# Shaping a nanobody against a SnoaL-like protein

The target is a bacterial SnoaL-like domain-containing protein: MQRSLELCAVIAAWFDSVAYGDSSWVDRHVSRQAGVRLVGTDQDEGLVGEAVLAFLREEVEAMGRVVQVWLSHVEAYQEGDVGWGLAHPTLTLPNGKQFSPRWSAVFHREDGAWKLVQLHASVRIPNEELLGMAITG

The starting nanobody is: QVQLQESGGGLVQAGGSLRLSCAASGYTVSLRDMGWYRQAPGKEREFVAAIKSSGSTEYADSVKGRFTISRDNAKNTVYLQMNSLKPEDTAVYYCAAITGFLVPYAYWGQGTQVTVSS

Predicted starting complex, target first:
């Protein structure tokens, strides 16, 4: 496997799209193949294929110019037409609260472009917070 | 911008019924976990019901068998059918749309008052 600066740039551009509410990244860089999937908490069920694109467009547009995004780390690797990477974003919400999810993704090269095929974002939440509240806001 | 608008609250006698509506814009209700929460005066907001993006539903024990959450995807609206209402159901009812993926955050409506008289 080898490092991929091209894929690092694609990943960084995702966080730019989130910061500015420009969902065109989703159109350029999310695969439309049947294997496309979001993986996370309860929200990944039923989100395959075209539903992933619709979901991600809505997330980008909802967060655009609402959150501030700082990307402290990005790395990516490839083996043939398969690529993968991770990123360390920090998002600042309008109330000043900061949030640093774990972000990882798998890409497939389709027609000369890197297309997202799996996205996983997660957070560390203390057990007592999870068990004491049904939803955080 | 995500916006949630609740309606359908009011005053009803014990044993009666109400149907709450939550019209959403900015989010597609079928792609999200949507929920109803309630808050009585002097108490913390508590979970009532949820409908997952998959269509699966969950209920608080205190409302099981009496309340039904549903959605109409064409109207982008979530409903809470409340039957066999009791005075202890008196609260402000809030609709919630869960952002999920990058940020564990919920968008809340302004709430609709439900008052159940004995």
């Amino acid at each position: 496997m080898q490092r991929s600066l091209e894929l690092c740039a694609v990943i960084a551009a995702w966080f730019d799209s989130v910061a500015y509410g420009d969902s065109s990244w989703v159109d350029r860089h999310v695969s439309r193949q049947a294997g496309v999937r979001l993986v996370g908490t309860d929200q990944d069920e039923g989100l395959v294929g075209e539903a992933v694109l619709a979901f991600l467009r809505e997330e980008v547009e909802a967060m655009g110019r609402v959150v501030q995004v700082w990307l402290s780390h990005v790395e990516a690797y490839q083996e043939g037409d398969v690529g993968w990477g991770l990123a360390h974003p920090t998002l600042t919400l309008p109330n000043g609260k900061q949030f640093s999810p774990r972000w990882s993704a798998v890409f497939h090269r389709e027609d000369g472009a890197w297309k997202l095929v799996q996205l996983h974002a997660s957070v560390r939440i203390p057990n007592e917070e999870l068990l004491g509240m049904a939803i955080t806001g | 911008q995500v916006q949630l608008q609740e309606s359908g609250g009011g005053l009803v006698q014990a044993g009666g019924s109400l149907r709450l509506s939550c019209a959403a814009s900015g989010y597609t209700v079928s792609l999200r976990d949507m929920g109803w929460y309630r808050q009585a005066p002097g108490k913390e907001r508590e979970f009532v019901a949820a409908i997952k993006s998959s269509g699966s539903t969950e209920y608080a024990d205190s409302v099981k068998g009496r309340f039904t959450i549903s959605r109409d995807n064409a109207k982008n609206t979530v409903y809470l059918q409340m039957n066999s209402l009791k005075p202890e159901d008196t609260a402000v009812y809030y609709c919630a749309a869960i952002t999920g993926f990058l940020v564990p955050y919920a968008y809340w409506g302004q709430g609709t008052q439900v008052t159940v008289s004995s």

The site includes a helical stretch of the target, where acidic E58 and E59 sit among A54, F55, L56, A62 and M63. Target W14, V18, L91, L93, F99 and L119 add hydrophobic surface, and a loop carries acidic D42 and D44.

Numbering is sequential along each chain, with no antibody scheme. Every substitution is in the nanobody and is made on the best design so far, called the parent. All structures and binding effects are computed rather than measured, so they may be mistaken.

## CDR1 and the centre of CDR3

What follows from R32Y with G100N? In CDR1, R32 lies against target F55 and forms salt bridges with E58 and E59, while G100 in CDR3 only grazes target E59.

The design is predicted to bind far worse, and no reliable bound arrangement emerges. Losing a positive charge beside the glutamates is a likely cause, although G100N may contribute.

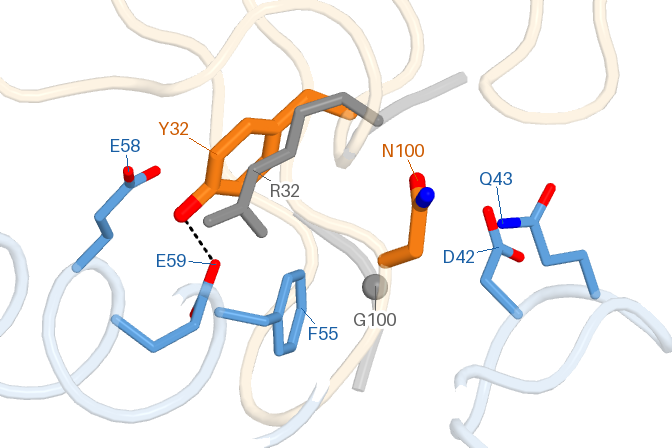
R32Y and G100N, with old side chains in gray, new ones in orange, and target D42, Q43, F55, E58 and E59 in blue. Here and below, any dashes link polar atoms that lie close in one sampled model; some don't hold up in repeat predictions, and the text doesn't count them.

What if G100E and L102K put charges into CDR3? G100 has little contact with the target, whereas L102 rests on target W14 and V18.

Predicted binding is about the same, so the parent stays. The nanobody shifts, leaving E100 near the like charge of target E45 and K102 just reaching target F99. New CDR1 contacts with target E59 and L47 may offset the lost hydrophobic packing.

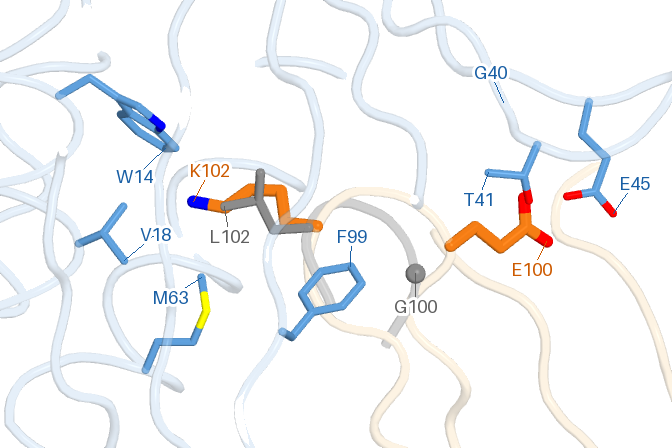
G100E and L102K, shown with target W14, V18, E45 and F99.

How do G100D and L102F compare, replacing the same glycine and the leucine on target W14 and V18?

This design is predicted to bind better and becomes the parent. F102 keeps the leucine's contacts and extends to target E59, M63 and L91. D100 hydrogen-bonds to target Q43, though it sits near the negative charge of D42. The larger ring plausibly fills the hydrophobic surface more fully, but either substitution could supply the gain.

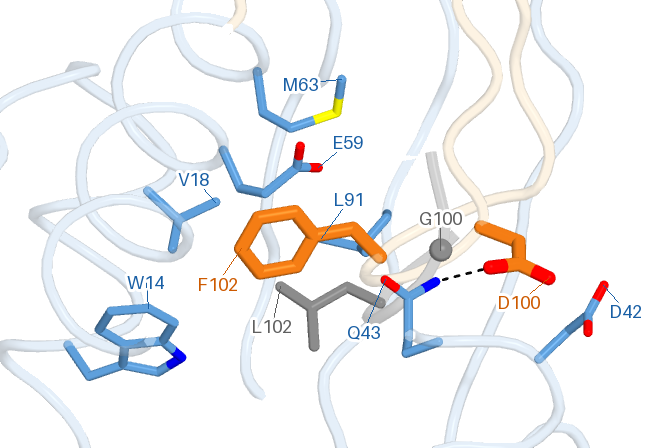
G100D and L102F among target W14, V18, D42, Q43, E59, M63 and L91.

What do F101Y and V103P do on either side of the new phenylalanine? F101 touches target F55, L56, E59 and L119, and V103 touches target L91 and F99.

The pair is predicted to bind worse. Y101 trades target L56 and E59 for L38, P103 keeps only target F99, and the neighbouring F102 loses target W14 and E59. A hydroxyl in hydrophobic surroundings, or proline's restricted backbone, could unsettle the loop.

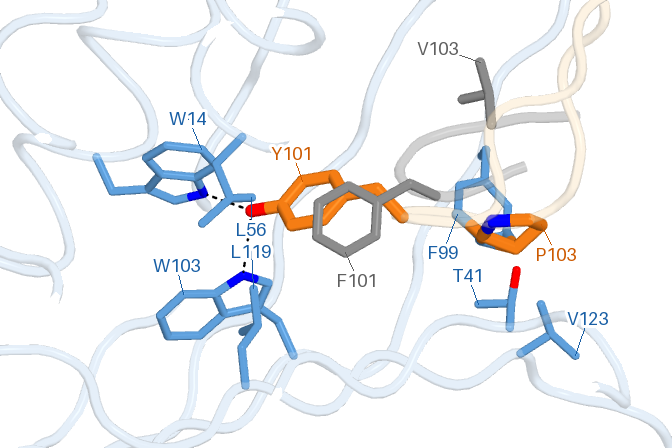
F101Y and V103P, with target W14, L56, F99 and L119.

## CDR2 and the contacts around the target helix

What is the effect of R32K with S53D? R32 pairs with target E58 and E59 beside F55, while S53 in CDR2 has no lasting contact.

Predicted binding is far worse, with no dependable placement on the target. Lysine keeps the charge but may not reproduce the hydrogen bonds of arginine's broad guanidinium group. An aspartate near the target's acidic loop could also be responsible.

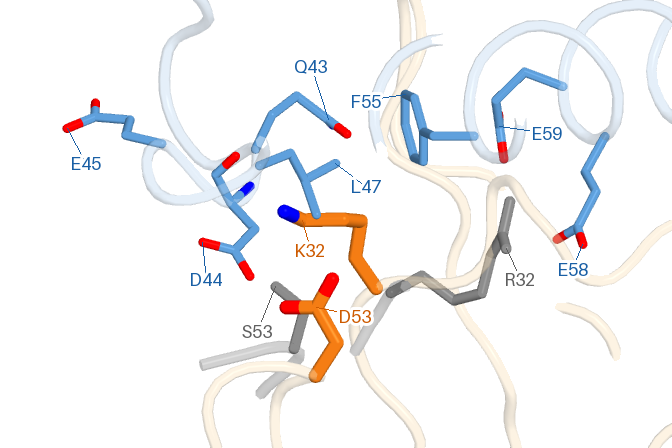
R32K and S53D laid onto the parent's pose, near target D44, E45, F55, E58 and E59.

How does S53T fare alongside F102K? S53 is largely free of the target, and F102 spans target W14, V18, E59, M63 and L91.

The design is predicted to bind worse. T53 gains a hydrogen bond to target Q43, but K102 merely brushes target D42. Giving up the ring's broad packing probably outweighs the new bond. The earlier lysine replaced a leucine with less contact to lose, and it had a different partner substitution.

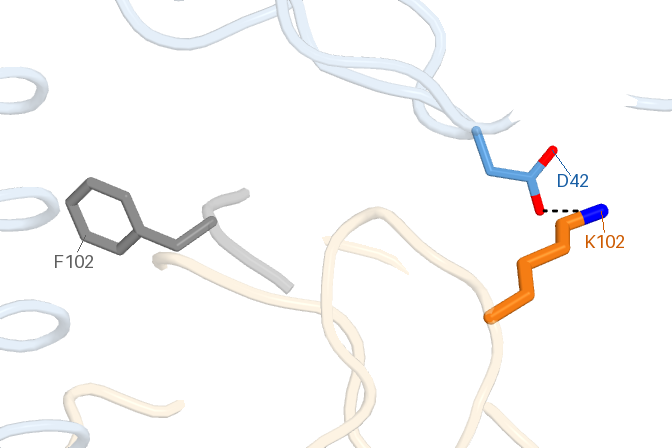
F102K beside target D42, with the parent laid onto the new pose.

What about S53Y with Y105F? The serine has no steady partner, and Y105 in CDR3 leans on target V66 and L93.

Here too the design is predicted to bind worse. Y53 lies against target Q43, G46 and L47 and hydrogen-bonds to the backbone of D44 and G46. However, F105 keeps only target L93, and F102 loses target V18. The added CDR2 contacts may come at the expense of CDR3's fit, or the hydroxyl of Y105 may matter.

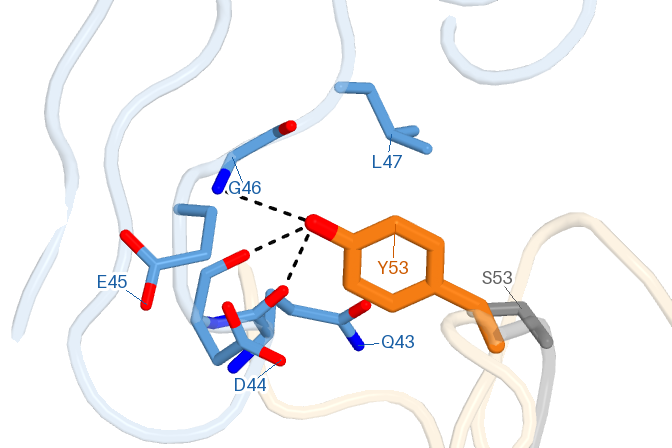
S53Y alongside target Q43, D44, E45, G46 and L47.

Where do R32V and Y105D lead? They replace the arginine on target F55, E58 and E59 and the tyrosine on target V66 and L93.

They give a design predicted to bind far worse, whose position is too uncertain for contacts to be read. Valine cannot form salt bridges and aspartate is poorly suited to a hydrophobic patch, so both may be costly.

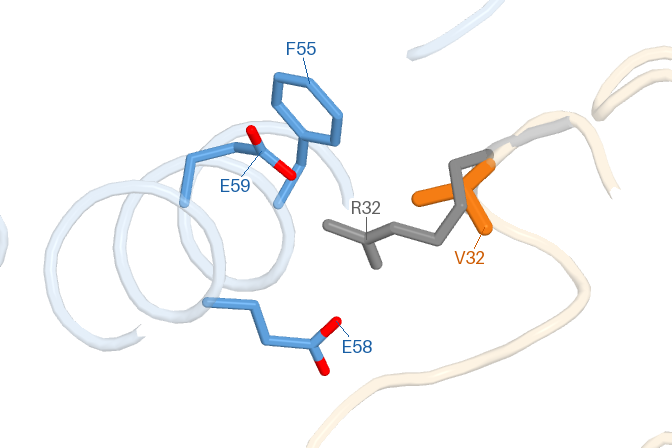
R32V laid onto the parent's pose, with target F55, E58 and E59.

What happens with two nonpolar exchanges, L31V and P104I? L31 sits on target A54 and F55, and P104 sits on target F99.

The result is predicted to bind far worse, and the model finds no trustworthy complex. Valine may be too short to reach the helix, or CDR3 may depend on proline for its shape. There are no contacts to distinguish these ideas.

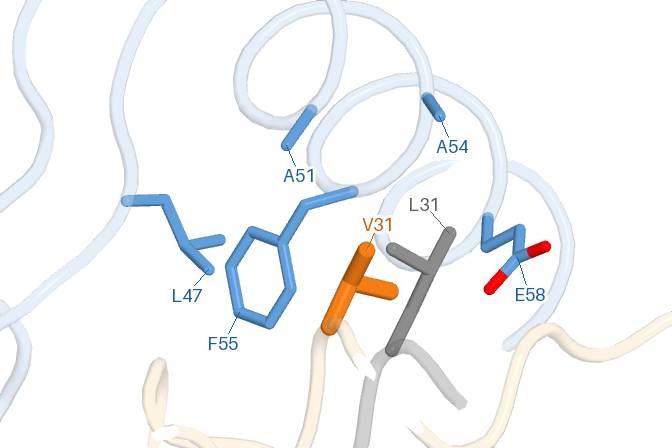
L31V, with target L47, A51, A54, F55 and E58.

How does the parent respond to R32H and Y105L? Again, R32 bridges target E58 and E59, and Y105 meets target V66 and L93.

The design is predicted to bind worse. H32 still touches target F55 and hydrogen-bonds to both glutamates, but the salt bridges are gone, and L105 retains only target L93. Those hydrogen bonds may explain why this loss is milder than in the other designs that replace R32, though the partner substitutions differ.

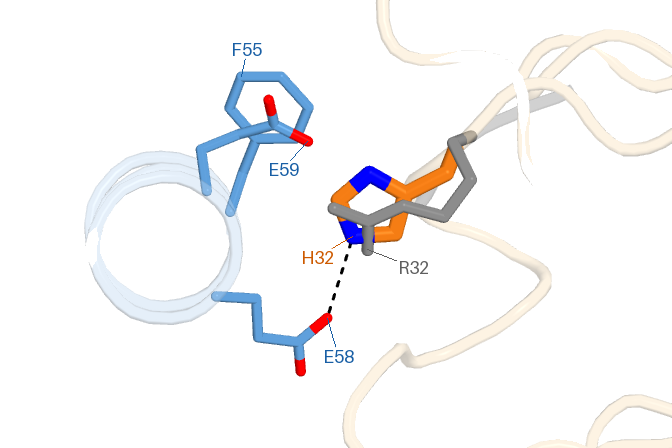
R32H next to target F55, E58 and E59.

## CDR3 along the hydrophobic surface

What comes of V103G with Y107W? In the parent, which still carries only G100D and L102F, V103 touches target L91 and F99. Y107 rests on target A62 and M63 and hydrogen-bonds to the backbone of A62.

This design is predicted to bind better, and both substitutions carry forward. W107 loses the hydrogen bond but covers target A62, M63 and V66. G103 makes little contact, while Y105 moves from target V66 to M63 and P94. The larger ring may cover the helix more fully, and glycine may let the loop settle, but their effects cannot be separated.

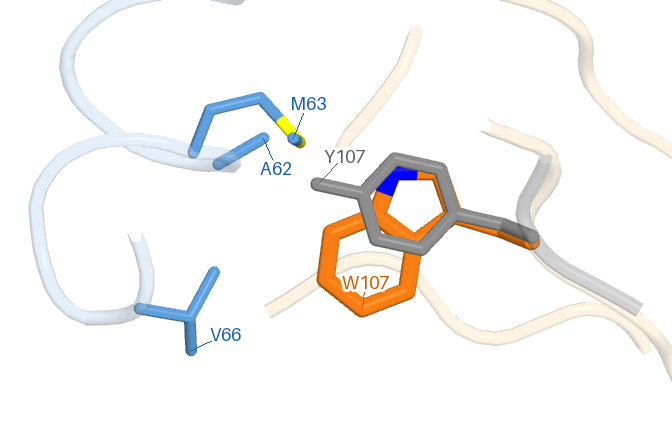
Y107W with target A62, M63 and V66.

What do F101W and Y105N change? F101 now contacts target W14, F55, L56, E59 and L119, and Y105 contacts target M63 and P94.

Binding is predicted to be far worse. The nanobody moves, with W101 touching only target L38 and F55, and N105 scarcely reaching target L93 and F99. Tryptophan may be too bulky here, and asparagine too small and polar to stand in for tyrosine.

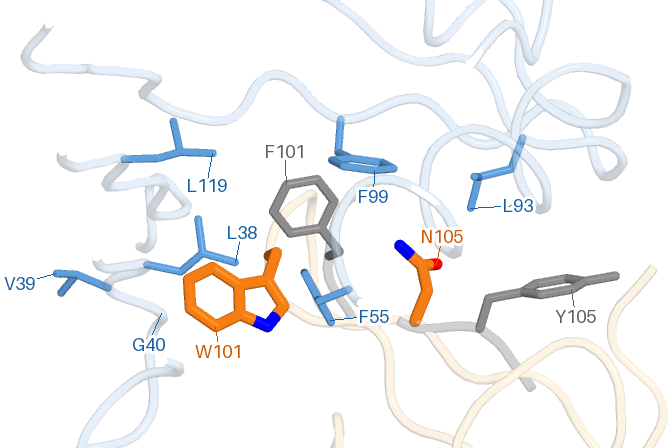
F101W and Y105N among target L38, F55, L93, F99 and L119.

What if P104I and W107I place isoleucine at two CDR3 positions? P104 meets target F99, while W107 covers target A62, M63 and V66.

This combination is predicted to bind far worse. In a shifted pose, I104 only skims target F99 and V123, and I107 has no stable contact. Both designs containing P104I fare badly, which suggests a structural role for proline, although losing the tryptophan's surface could matter as much.

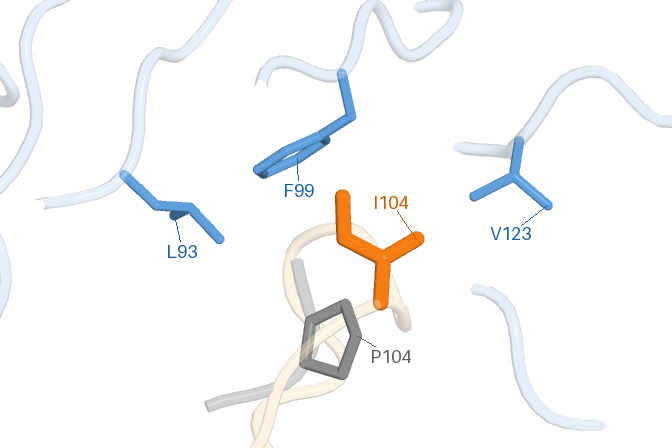
P104I near target L93, F99 and V123.

How does G26S with F101L turn out? G26 in CDR1 grazes target E58, and F101 lies among target W14, F55, L56, E59 and L119.

The design is predicted to bind better and becomes the parent. S26 still makes only a glancing contact, and L101 keeps target F55, L56 and E59 while losing W14 and L119. Elsewhere, binder K52 gains a salt bridge to target D42, L31 reaches target A51, and Y105 reaches target L93. The local contacts do not explain the gain. A smaller residue at 101 may let other parts seat better, though G26S could contribute.

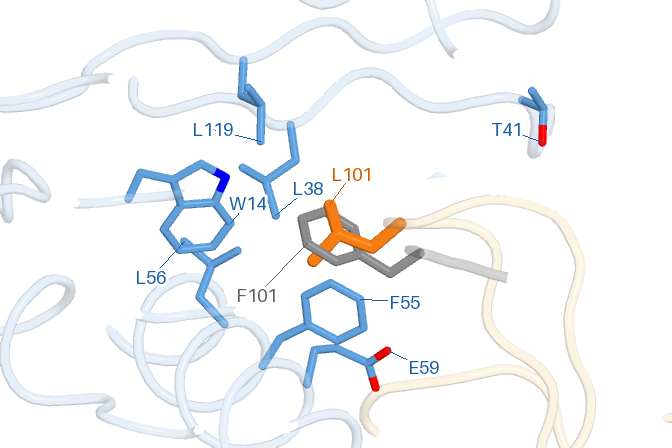
F101L surrounded by target W14, F55, L56, E59 and L119.

What results from P104S and Y105F? P104 rests on target F99, and Y105 lies along target M63, L93, P94 and N95.

The design is predicted to bind worse, so the parent stays. S104 makes only faint contacts, and F105 keeps target M63 but exchanges L93, P94 and N95 for F99. Proline's rigidity, tyrosine's hydroxyl or both may help position this part of the loop.

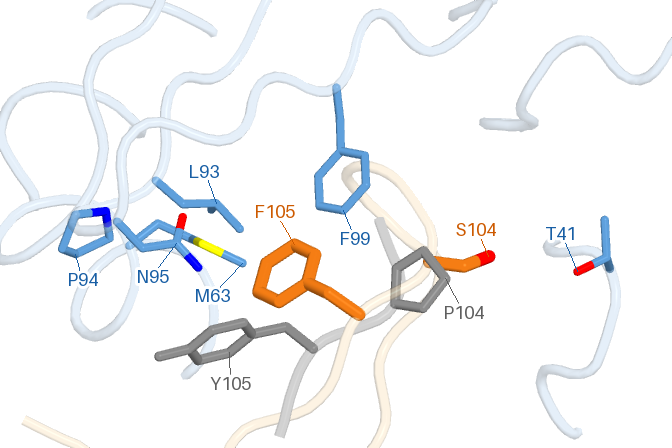
P104S and Y105F, with target M63, L93, P94, N95 and F99.

## The whole interface

The best design carries G26S, G100D, F101L, L102F, V103G and Y107W. It is predicted to bind far better than the starting nanobody, and its interface is modelled with confidence.

Its sequence is: QVQLQESGGGLVQAGGSLRLSCAASSYTVSLRDMGWYRQAPGKEREFVAAIKSSGSTEYADSVKGRFTISRDNAKNTVYLQMNSLKPEDTAVYYCAAITDLFGPYAWWGQGTQVTVSS

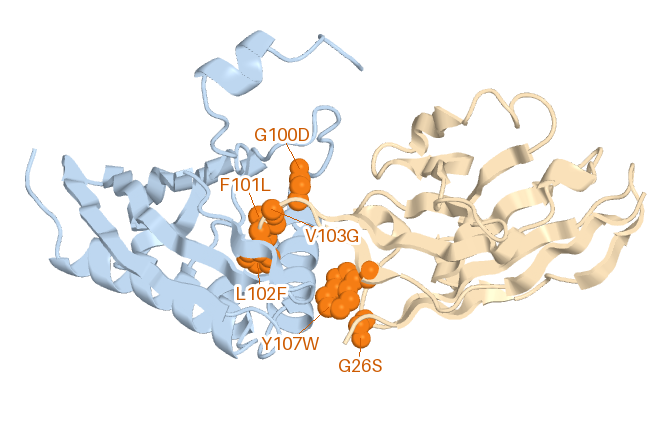
The final complex, with the target in pale blue, the nanobody in pale orange and the side chains that differ from the start as orange spheres.

Because the substitutions come in pairs, preferences at single positions are inferences. In CDR1, the predictions favor keeping R32 against target E58 and E59, supported by hydrogen bonds from binder Y27 and T28, and keeping L31 on target A51, A54 and F55. The target's acidic loop takes polar partners: binder K52 pairs with target D42, binder S54 and S56 hydrogen-bond to target D44, and binder D100 bonds to the backbone of target T41 and D42.

In CDR3, the predictions favor hydrophobic side chains sized to their positions. These are leucine at 101 against target F55 and L56, phenylalanine at 102 across target W14, V18, M63 and L91, and tryptophan at 107 on target A62 and M63. Between them, glycine is accepted at 103, with proline at 104 on target F99 and tyrosine at 105 along target L93 to N95.

The predictions weigh against designs that replace binder R32, P104 or Y105, enlarge residue 101, or trade the ring at 102 for lysine. They also give no support to replacing binder S53, even when that creates new contacts.